User: The target is UPF0235 protein PsAD26_00092 from Pseudovibrio.

Target sequence: MAEQERPWKLQADGILITVRLTPRSSKDQVEKIGEQSDSRPLVLARVRAVPEKGAANKAVANLFAKVLSVPKSSAEVIAGSTARIKTLRVYGEPQELQKRLEDHLS

Starting nanobody, numbered sequentially along the chain: EVQLVESGGGLVQPGGSLTLSCAASGFTFEDYIMAWYRQAPGKKRELVAGIIGNYTLTYMDSVKGRFTISRDNAKNSVYLQMNSLRAEDTAVYYCAALKHFFGWSPSDMNYWGQGTLVTVSS

Folding the sequences together gives this model.
Amino acid sequence: MAEQERPWKLQADGILITVRLTPRSSKDQVEKIGEQSDSRPLVLARVRAVPEKGAANKAVANLFAKVLSVPKSSAEVIAGSTARIKTLRVYGEPQELQKRLEDHLS
Amino acid sequence: EVQLVESGGGLVQPGGSLTLSCAASGFTFEDYIMAWYRQAPGKKRELVAGIIGNYTLTYMDSVKGRFTISRDNAKNSVYLQMNSLRAEDTAVYYCAALKHFFGWSPSDMNYWGQGTLVTVSS
Repeated sequence: MAEQERPWKLQADGILITVRLTPRSSKDQVEKIGEQSDSRPLVLARVRAVPEKGAANKAVANLFAKVLSVPKSSAEVIAGSTARIKTLRVYGEPQELQKRLEDHLS
Repeated sequence: EVQLVESGGGLVQPGGSLTLSCAASGFTFEDYIMAWYRQAPGKKRELVAGIIGNYTLTYMDSVKGRFTISRDNAKNSVYLQMNSLRAEDTAVYYCAALKHFFGWSPSDMNYWGQGTLVTVSS
């Protein structure tokens, strides 16, 4: 695990997270690290929101903001808006965000 | 079929400027992450600049403040404005596209253009 690729990259002003999202779920939850078929790691998440008109994107951004203890305005889906695999940007102190995410996923 | 076509390369003196363009087709452009890489003779291909969405920008340290990446989703195009060019900027510049962000390694990219040569020489 320590030498393996992580599903996030630290930035000067925050963190980029690679997420596979399941919409129309019974709950809003950041679950765990999963893998693509090529063993590329990503964070699995689910939201109640439907995958239409940006609702699922807004919901997953808000969910990660809550888990990482930042304002909702600090989190945004910035790529993969029409796909199950999304890139999420969260603004904040990068090492603190990583620690909070790791603590949640442990 | 996916195509990335670079243009705008050429010969320029140190301190000069060039704008590179990359026209994309064959995929939903606004869903893709776009980047410029370069490869100088005898060196490995390296990231110059990347753009995720419209406003999340990454630059290699040696080009910060001199180069600007941008995209125009209506024209399916990504640009690299290169100012204050130096001899060490001489390279073939490649447009690249990435569907899912796992990193900026050349092996992460899904598609590559054919490249455009930039020569900075007095």

Model: Every structure and outcome here reflects how a prediction model sees the interface, and none is a laboratory measurement.

User: The first step makes Y55P and F101M in the binder. How does it compare with the start?

Model: It scores below the start, which remains the reference. In CDR3, F101 rests against target K9, L16 and T87 and makes a backbone hydrogen bond with target T18, while Y55 in CDR2 only grazes target R89. The variant cannot be placed reliably, so its contacts are unknown. Flexible methionine may replace the flat ring poorly, or proline may distort CDR2.

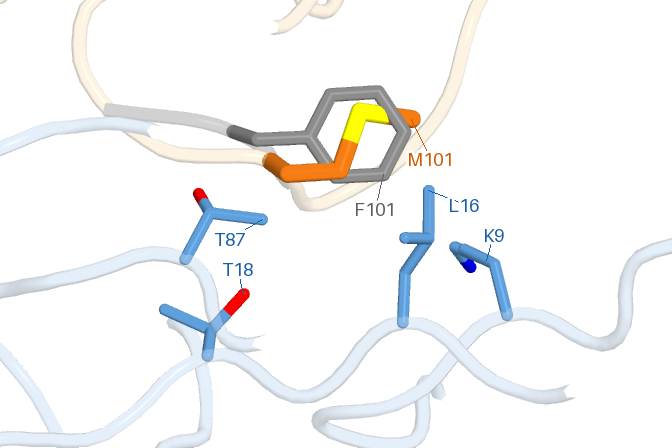
F101M beside target K9, L16, T18 and T87, with the old side chain in gray, the new one in orange and target residues in blue. These views use one predicted model apiece and draw its polar contacts as dashes; the text follows the consensus of the predictions, so the two can differ.

User: What does H100Y do?

Model: It scores about level with the reference and is not carried forward. Histidine and tyrosine both lie against target I85, so either ring seems able to cover this hydrophobic side chain.

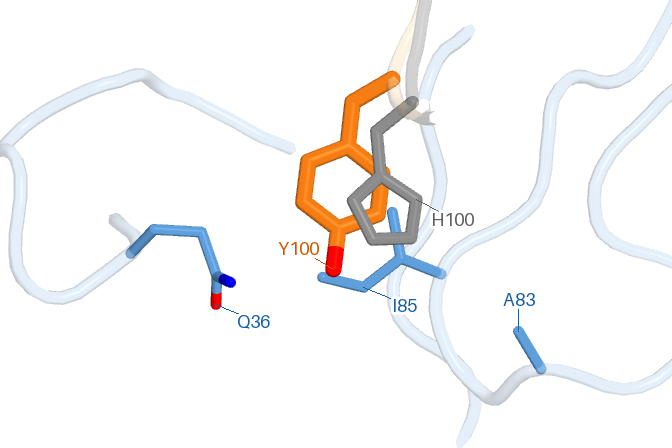
H100Y with target Q36, A83 and I85.

User: And F102W together with D108E?

Model: Computed binding goes down. In the reference, F102 leans on target T18 and R40, and D108 forms a salt bridge with the same arginine. No dependable pose emerges for the variant. Both substitutions keep the general chemistry but add size, so the space around R40 may be tight, though either could be responsible.

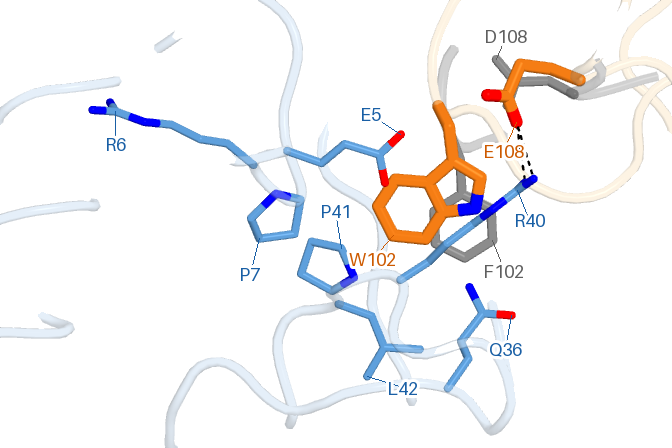
F102W and D108E near target Q36, R40, P41 and L42.

User: What about F101Q with F102Q?

Model: The pair is inferior by the score. The phenylalanines cover a stretch of the target's strands made up of K9, L16, T18, R40 and T87. With glutamines, the binder's position becomes uncertain. A plausible reading is that polar amides cannot replace rings lying on leucine and on the carbon-rich stems of lysine and arginine.

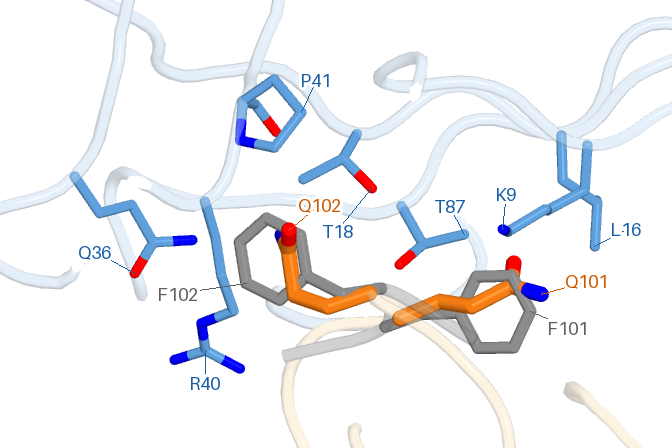
F101Q and F102Q among target K9, L16, T18, R40 and T87.

User: How does F102Y fare?

Model: It scores far above the reference and takes its place. The ring still sits on target T18 and R40, but now also reaches P41, and the tyrosine hydrogen-bonds to target Q36 and the backbone of P41. The added hydroxyl probably anchors a ring that already fits. In CDR1, binder D31 also settles against target G80, gaining a backbone-to-backbone hydrogen bond there and a bond to the backbone of target S81.

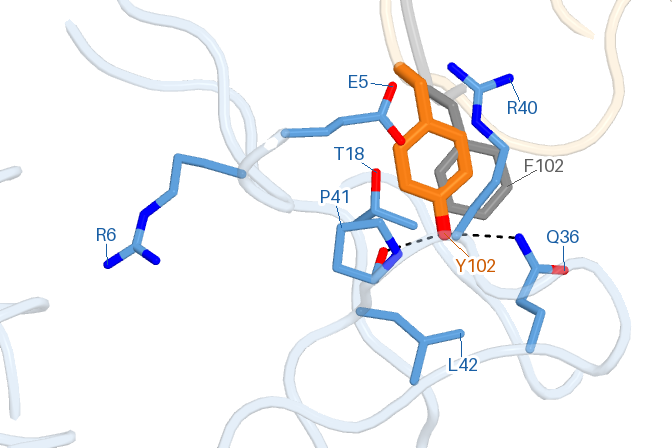
F102Y with target T18, Q36, R40 and P41.

User: With Y102 in place, what comes of T56Y and K99E?

Model: Computed binding goes up, and both substitutions enter the reference. T56 touches target I78 and hydrogen-bonds to R89. Y56 trades that bond for one to target Q11 and spreads across Q11, L16, I78 and R89. Binder position 99 has no lasting contact as either lysine or glutamate. The ring's broader coverage is the likelier cause, but this step does not isolate it. Meanwhile, binder Y102 loses its bond to target Q36.

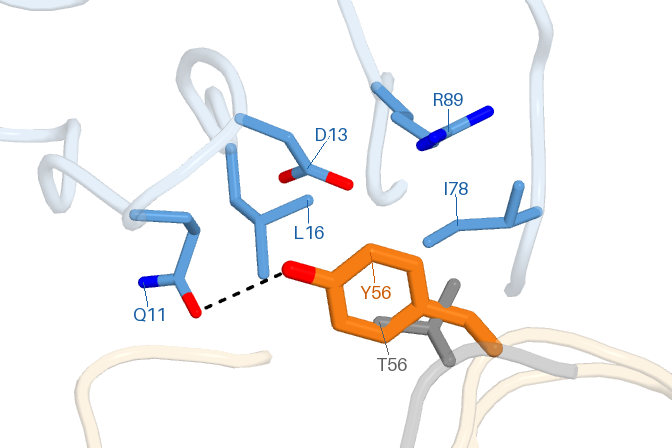
T56Y with target Q11, D13, L16, I78 and R89.

User: What happens with E30D?

Model: It scores below the reference. E30 in CDR1 just brushes target S81 and T82, and the shorter aspartate keeps no consistent contact. The charge is unchanged, so reach may matter, but such a faint contact does little to explain the drop.

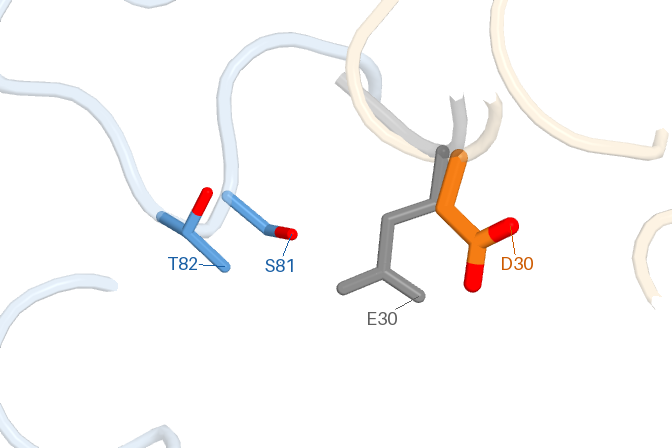
E30D beside target S81 and T82.

User: And H100D combined with F101T?

Model: This step is predicted to destabilize the complex greatly. It removes both the ring that meets target I85 and the ring that meets target K9 and L16, and the model finds no convincing arrangement for what remains. Aspartate is a poor partner for isoleucine, and threonine covers much less surface than phenylalanine, so both may contribute.

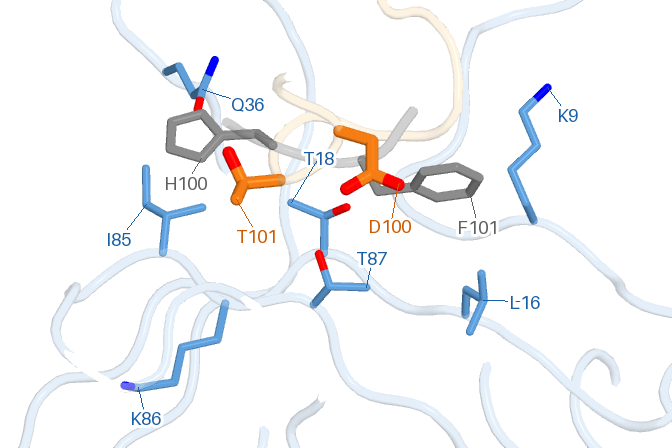
H100D and F101T laid onto the earlier design's pose, with target K9, L16, T18 and I85.

User: What do G53Y and G103N give?

Model: The variant is far inferior by the score. Binder G53 pairs its backbone with that of target I78, while binder G103 lightly touches target K9. The new binding geometry is unresolved. Backbone pairing needs a close approach, which a tyrosine could obstruct, and either glycine may allow a loop shape that other residues resist.

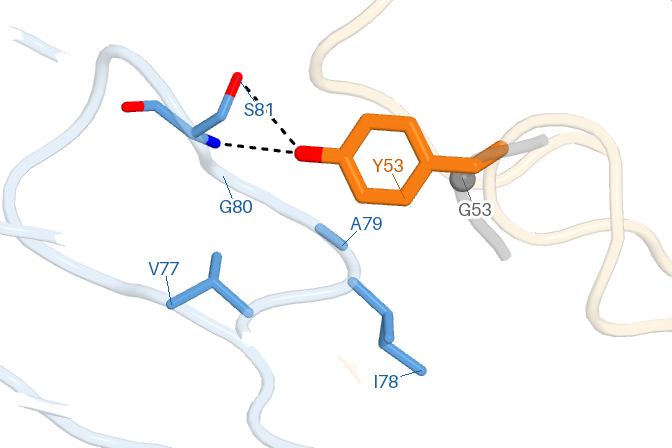
G53Y along target V77, I78, A79, G80 and S81.

User: How about Y102I alone?

Model: Computed binding falls sharply. Isoleucine keeps contact with target R40 but gives up T18, P41 and the hydrogen bond to the P41 backbone. Elsewhere, binder D31 loses its bonds to the backbone of target G80, S81 and T82, and binder D108 ends up near the like-charged target E5. A short, branched side chain here appears to change how the whole binder sits.

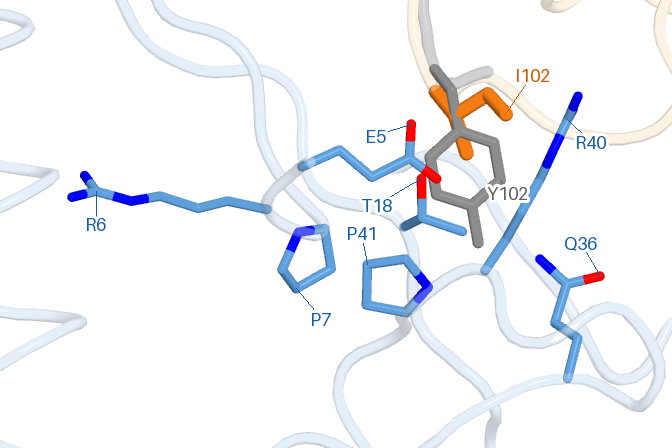
Y102I with target E5, T18, R40 and P41.

User: What if the step is H100R plus Y102R?

Model: It scores far below the reference. H100 normally lies on target I85, and Y102 on target T18, R40 and P41, but the arginine variant has no trustworthy pose to compare. Long, charged chains may pack less well than rings, and R102 could be repelled by target R40.

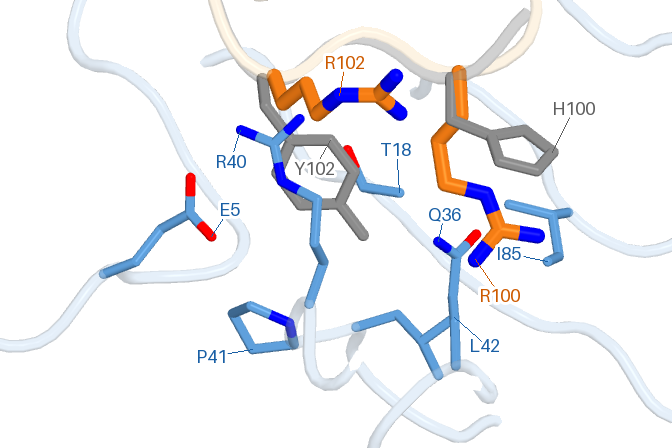
H100R and Y102R laid onto the earlier design's pose, with target T18, R40, P41 and I85.

User: And Y102F, restoring the starting residue?

Model: It is predicted to destabilize the complex by a wide margin. Phenylalanine contacts target T18, R40 and L42, but no longer rests on P41 or bonds to its backbone. Binder D31 also loses its backbone pairing with target G80. Since only the hydroxyl is removed, this supports the idea that its bond to P41 helps seat the binder.

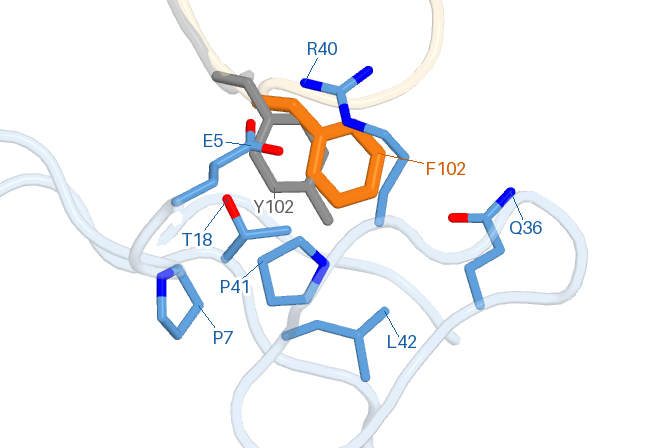
Y102F with target T18, R40, P41 and L42.

User: What is the effect of H100T?

Model: Computed binding goes down. Threonine still touches target I85, but binder D108 now lies close to target E5, an unfavorable meeting of negative charges. Given that tyrosine is tolerated at 100, a ring may support CDR3 in a way that a small, branched side chain does not.

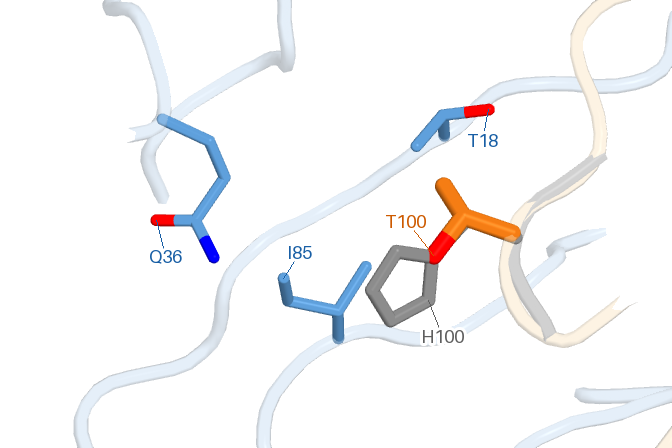
H100T with target T18, Q36 and I85.

User: How do I33Q and I52L compare with the reference?

Model: Together they are inferior by the score. L52 retains the contact with target I78, whereas Q33 only skims the target A79 that I33 rests on. Nearby, binder D31 loses its hold on target G80 and its bond to the S81 backbone. Weaker hydrophobic support at 33 could loosen CDR1, although the altered branching at 52 may share the blame.

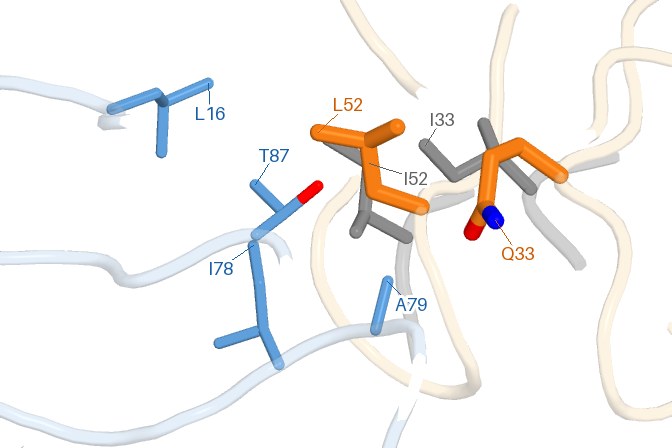
I33Q and I52L with target L16, I78, A79 and T87.

User: What about E30Q with Y55D?

Model: This variant is superior by the score and becomes the reference. Q30 grazes target S81 and T82 just as glutamate does, and neither tyrosine nor aspartate at 55 holds a steady contact. The contacts therefore do not explain the gain. Moving a negative charge from CDR1 to CDR2 might help at longer range, but neither substitution is tested alone.

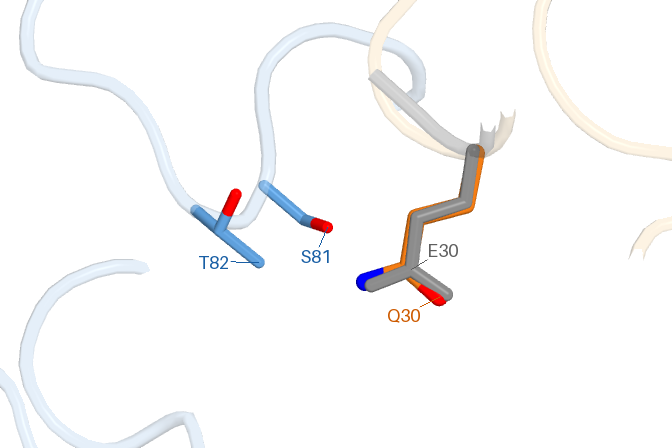
E30Q beside target S81 and T82.

User: From there, what do D31N and I33L do?

Model: They score below the reference. L33 still meets target A79. N31 keeps much of the aspartate's network, but loses the backbone pairing with target G80, the hydrogen bond to the S81 side chain and the packing against T82. A carboxylate may suit this loop of hydroxyls and backbone amides better, or leucine may shift CDR1.

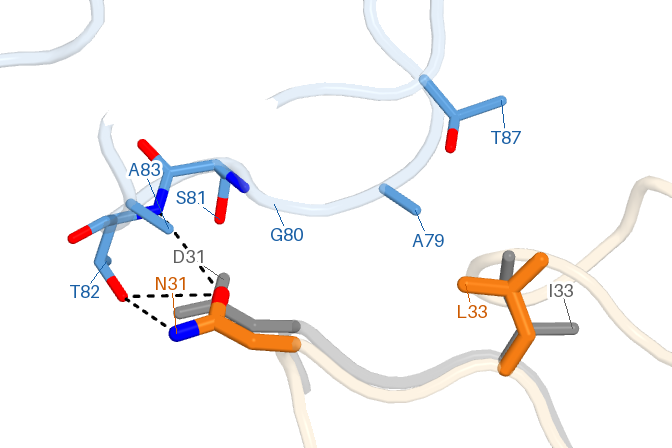
D31N and I33L with target A79, G80, S81 and T82.

User: And F101N by itself?

Model: Computed binding drops steeply. F101 lies against target K9 and L16 with its backbone bonded to target T18, and with asparagine the model cannot settle on a placement. Asparagine could in principle make the same backbone bond, so the loss points to the large hydrophobic ring. That fits every other step that replaces F101.

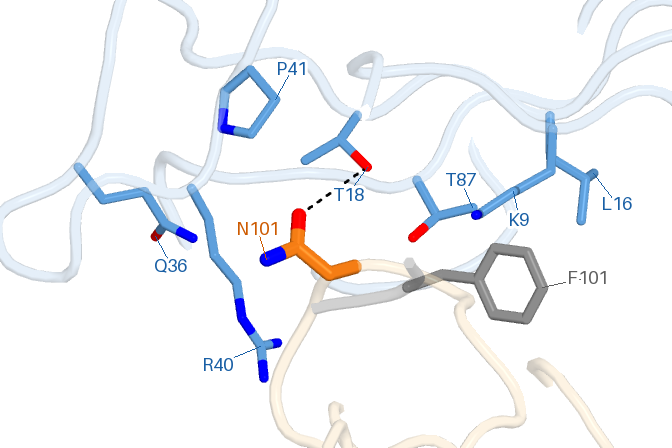
F101N with target K9, L16, T18 and T87.

User: What results from I52T and Y102H?

Model: The pair is far inferior by the score. H102 touches target R40 and hydrogen-bonds to Q36, but lacks tyrosine's contacts with T18 and P41. T52 stays on target I78 and adds a bond to its backbone. CDR2 rearranges, with binder N54 taking over from G53 in pairing with I78, also resting on it and bonding to the backbone of target V77. Binder D31 loses bonds to target G80 and S81. The new hydrogen bonds apparently do not make up for the old arrangement, though each substitution's share is unknown.

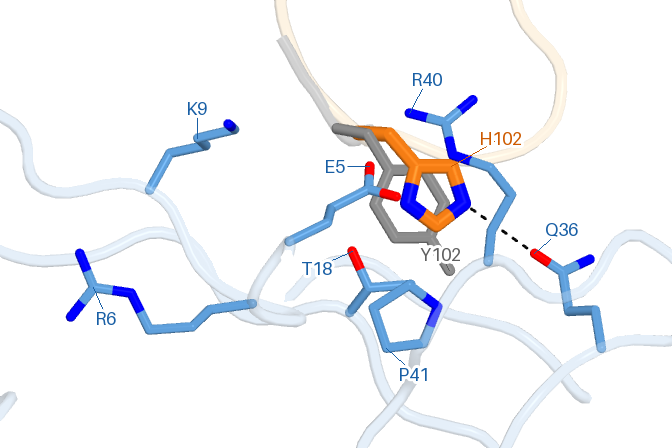
Y102H with target T18, Q36, R40 and P41.

User: Which design is best overall?

Model: The reference carrying E30Q, Y55D, T56Y, K99E and F102Y. It scores far above the start, and its interface is predicted with confidence.

Final sequence: EVQLVESGGGLVQPGGSLTLSCAASGFTFQDYIMAWYRQAPGKKRELVAGIIGNDYLTYMDSVKGRFTISRDNAKNSVYLQMNSLRAEDTAVYYCAALEHFYGWSPSDMNYWGQGTLVTVSS

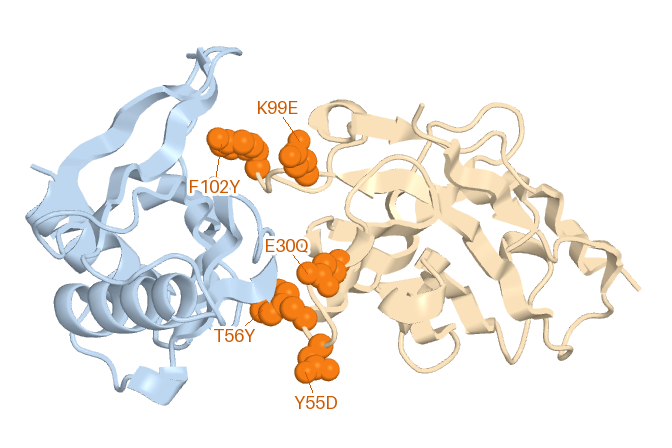
The whole final complex, with the target in pale blue, the binder in pale orange and side chains that differ from the start as orange spheres.

User: What does this target want from a binder?

Model: The predictions favor aromatic side chains over the target's strands. The clearest preferences are in CDR3: phenylalanine at 101 against target K9 and L16, and tyrosine at 102, covering target T18, R40 and P41 while bonding to the P41 backbone. A ring at 100, histidine or tyrosine, suits target I85, and in the final design H100 also bonds to target Q36. Binder D108 supplies a salt bridge to target R40.

In CDR2, the favored design has I52 on target I78, G53 pairing with that residue's backbone, and Y56 covering target L16, I78 and R89 while bonding to Q11. In CDR1, it has hydrophobic I33 on target A79 and D31 hydrogen-bonded to the target loop from G80 to T82. These preferences, like that for D108, come from paired substitutions and are less certain. Binder Q30, D55 and E99 are retained without a clear role at the interface.

The predictions disfavor removing the ring at 100 or 101, dropping the hydroxyl at 102, and shortening E30 to aspartate. More tentatively, they argue against adding bulk at the binder's G53 and G103 or putting polar residues at 33 and 52. Several lower-scoring variants also loosen D31 from target G80, even when the substitution is in another loop, so a change is best judged across the whole interface.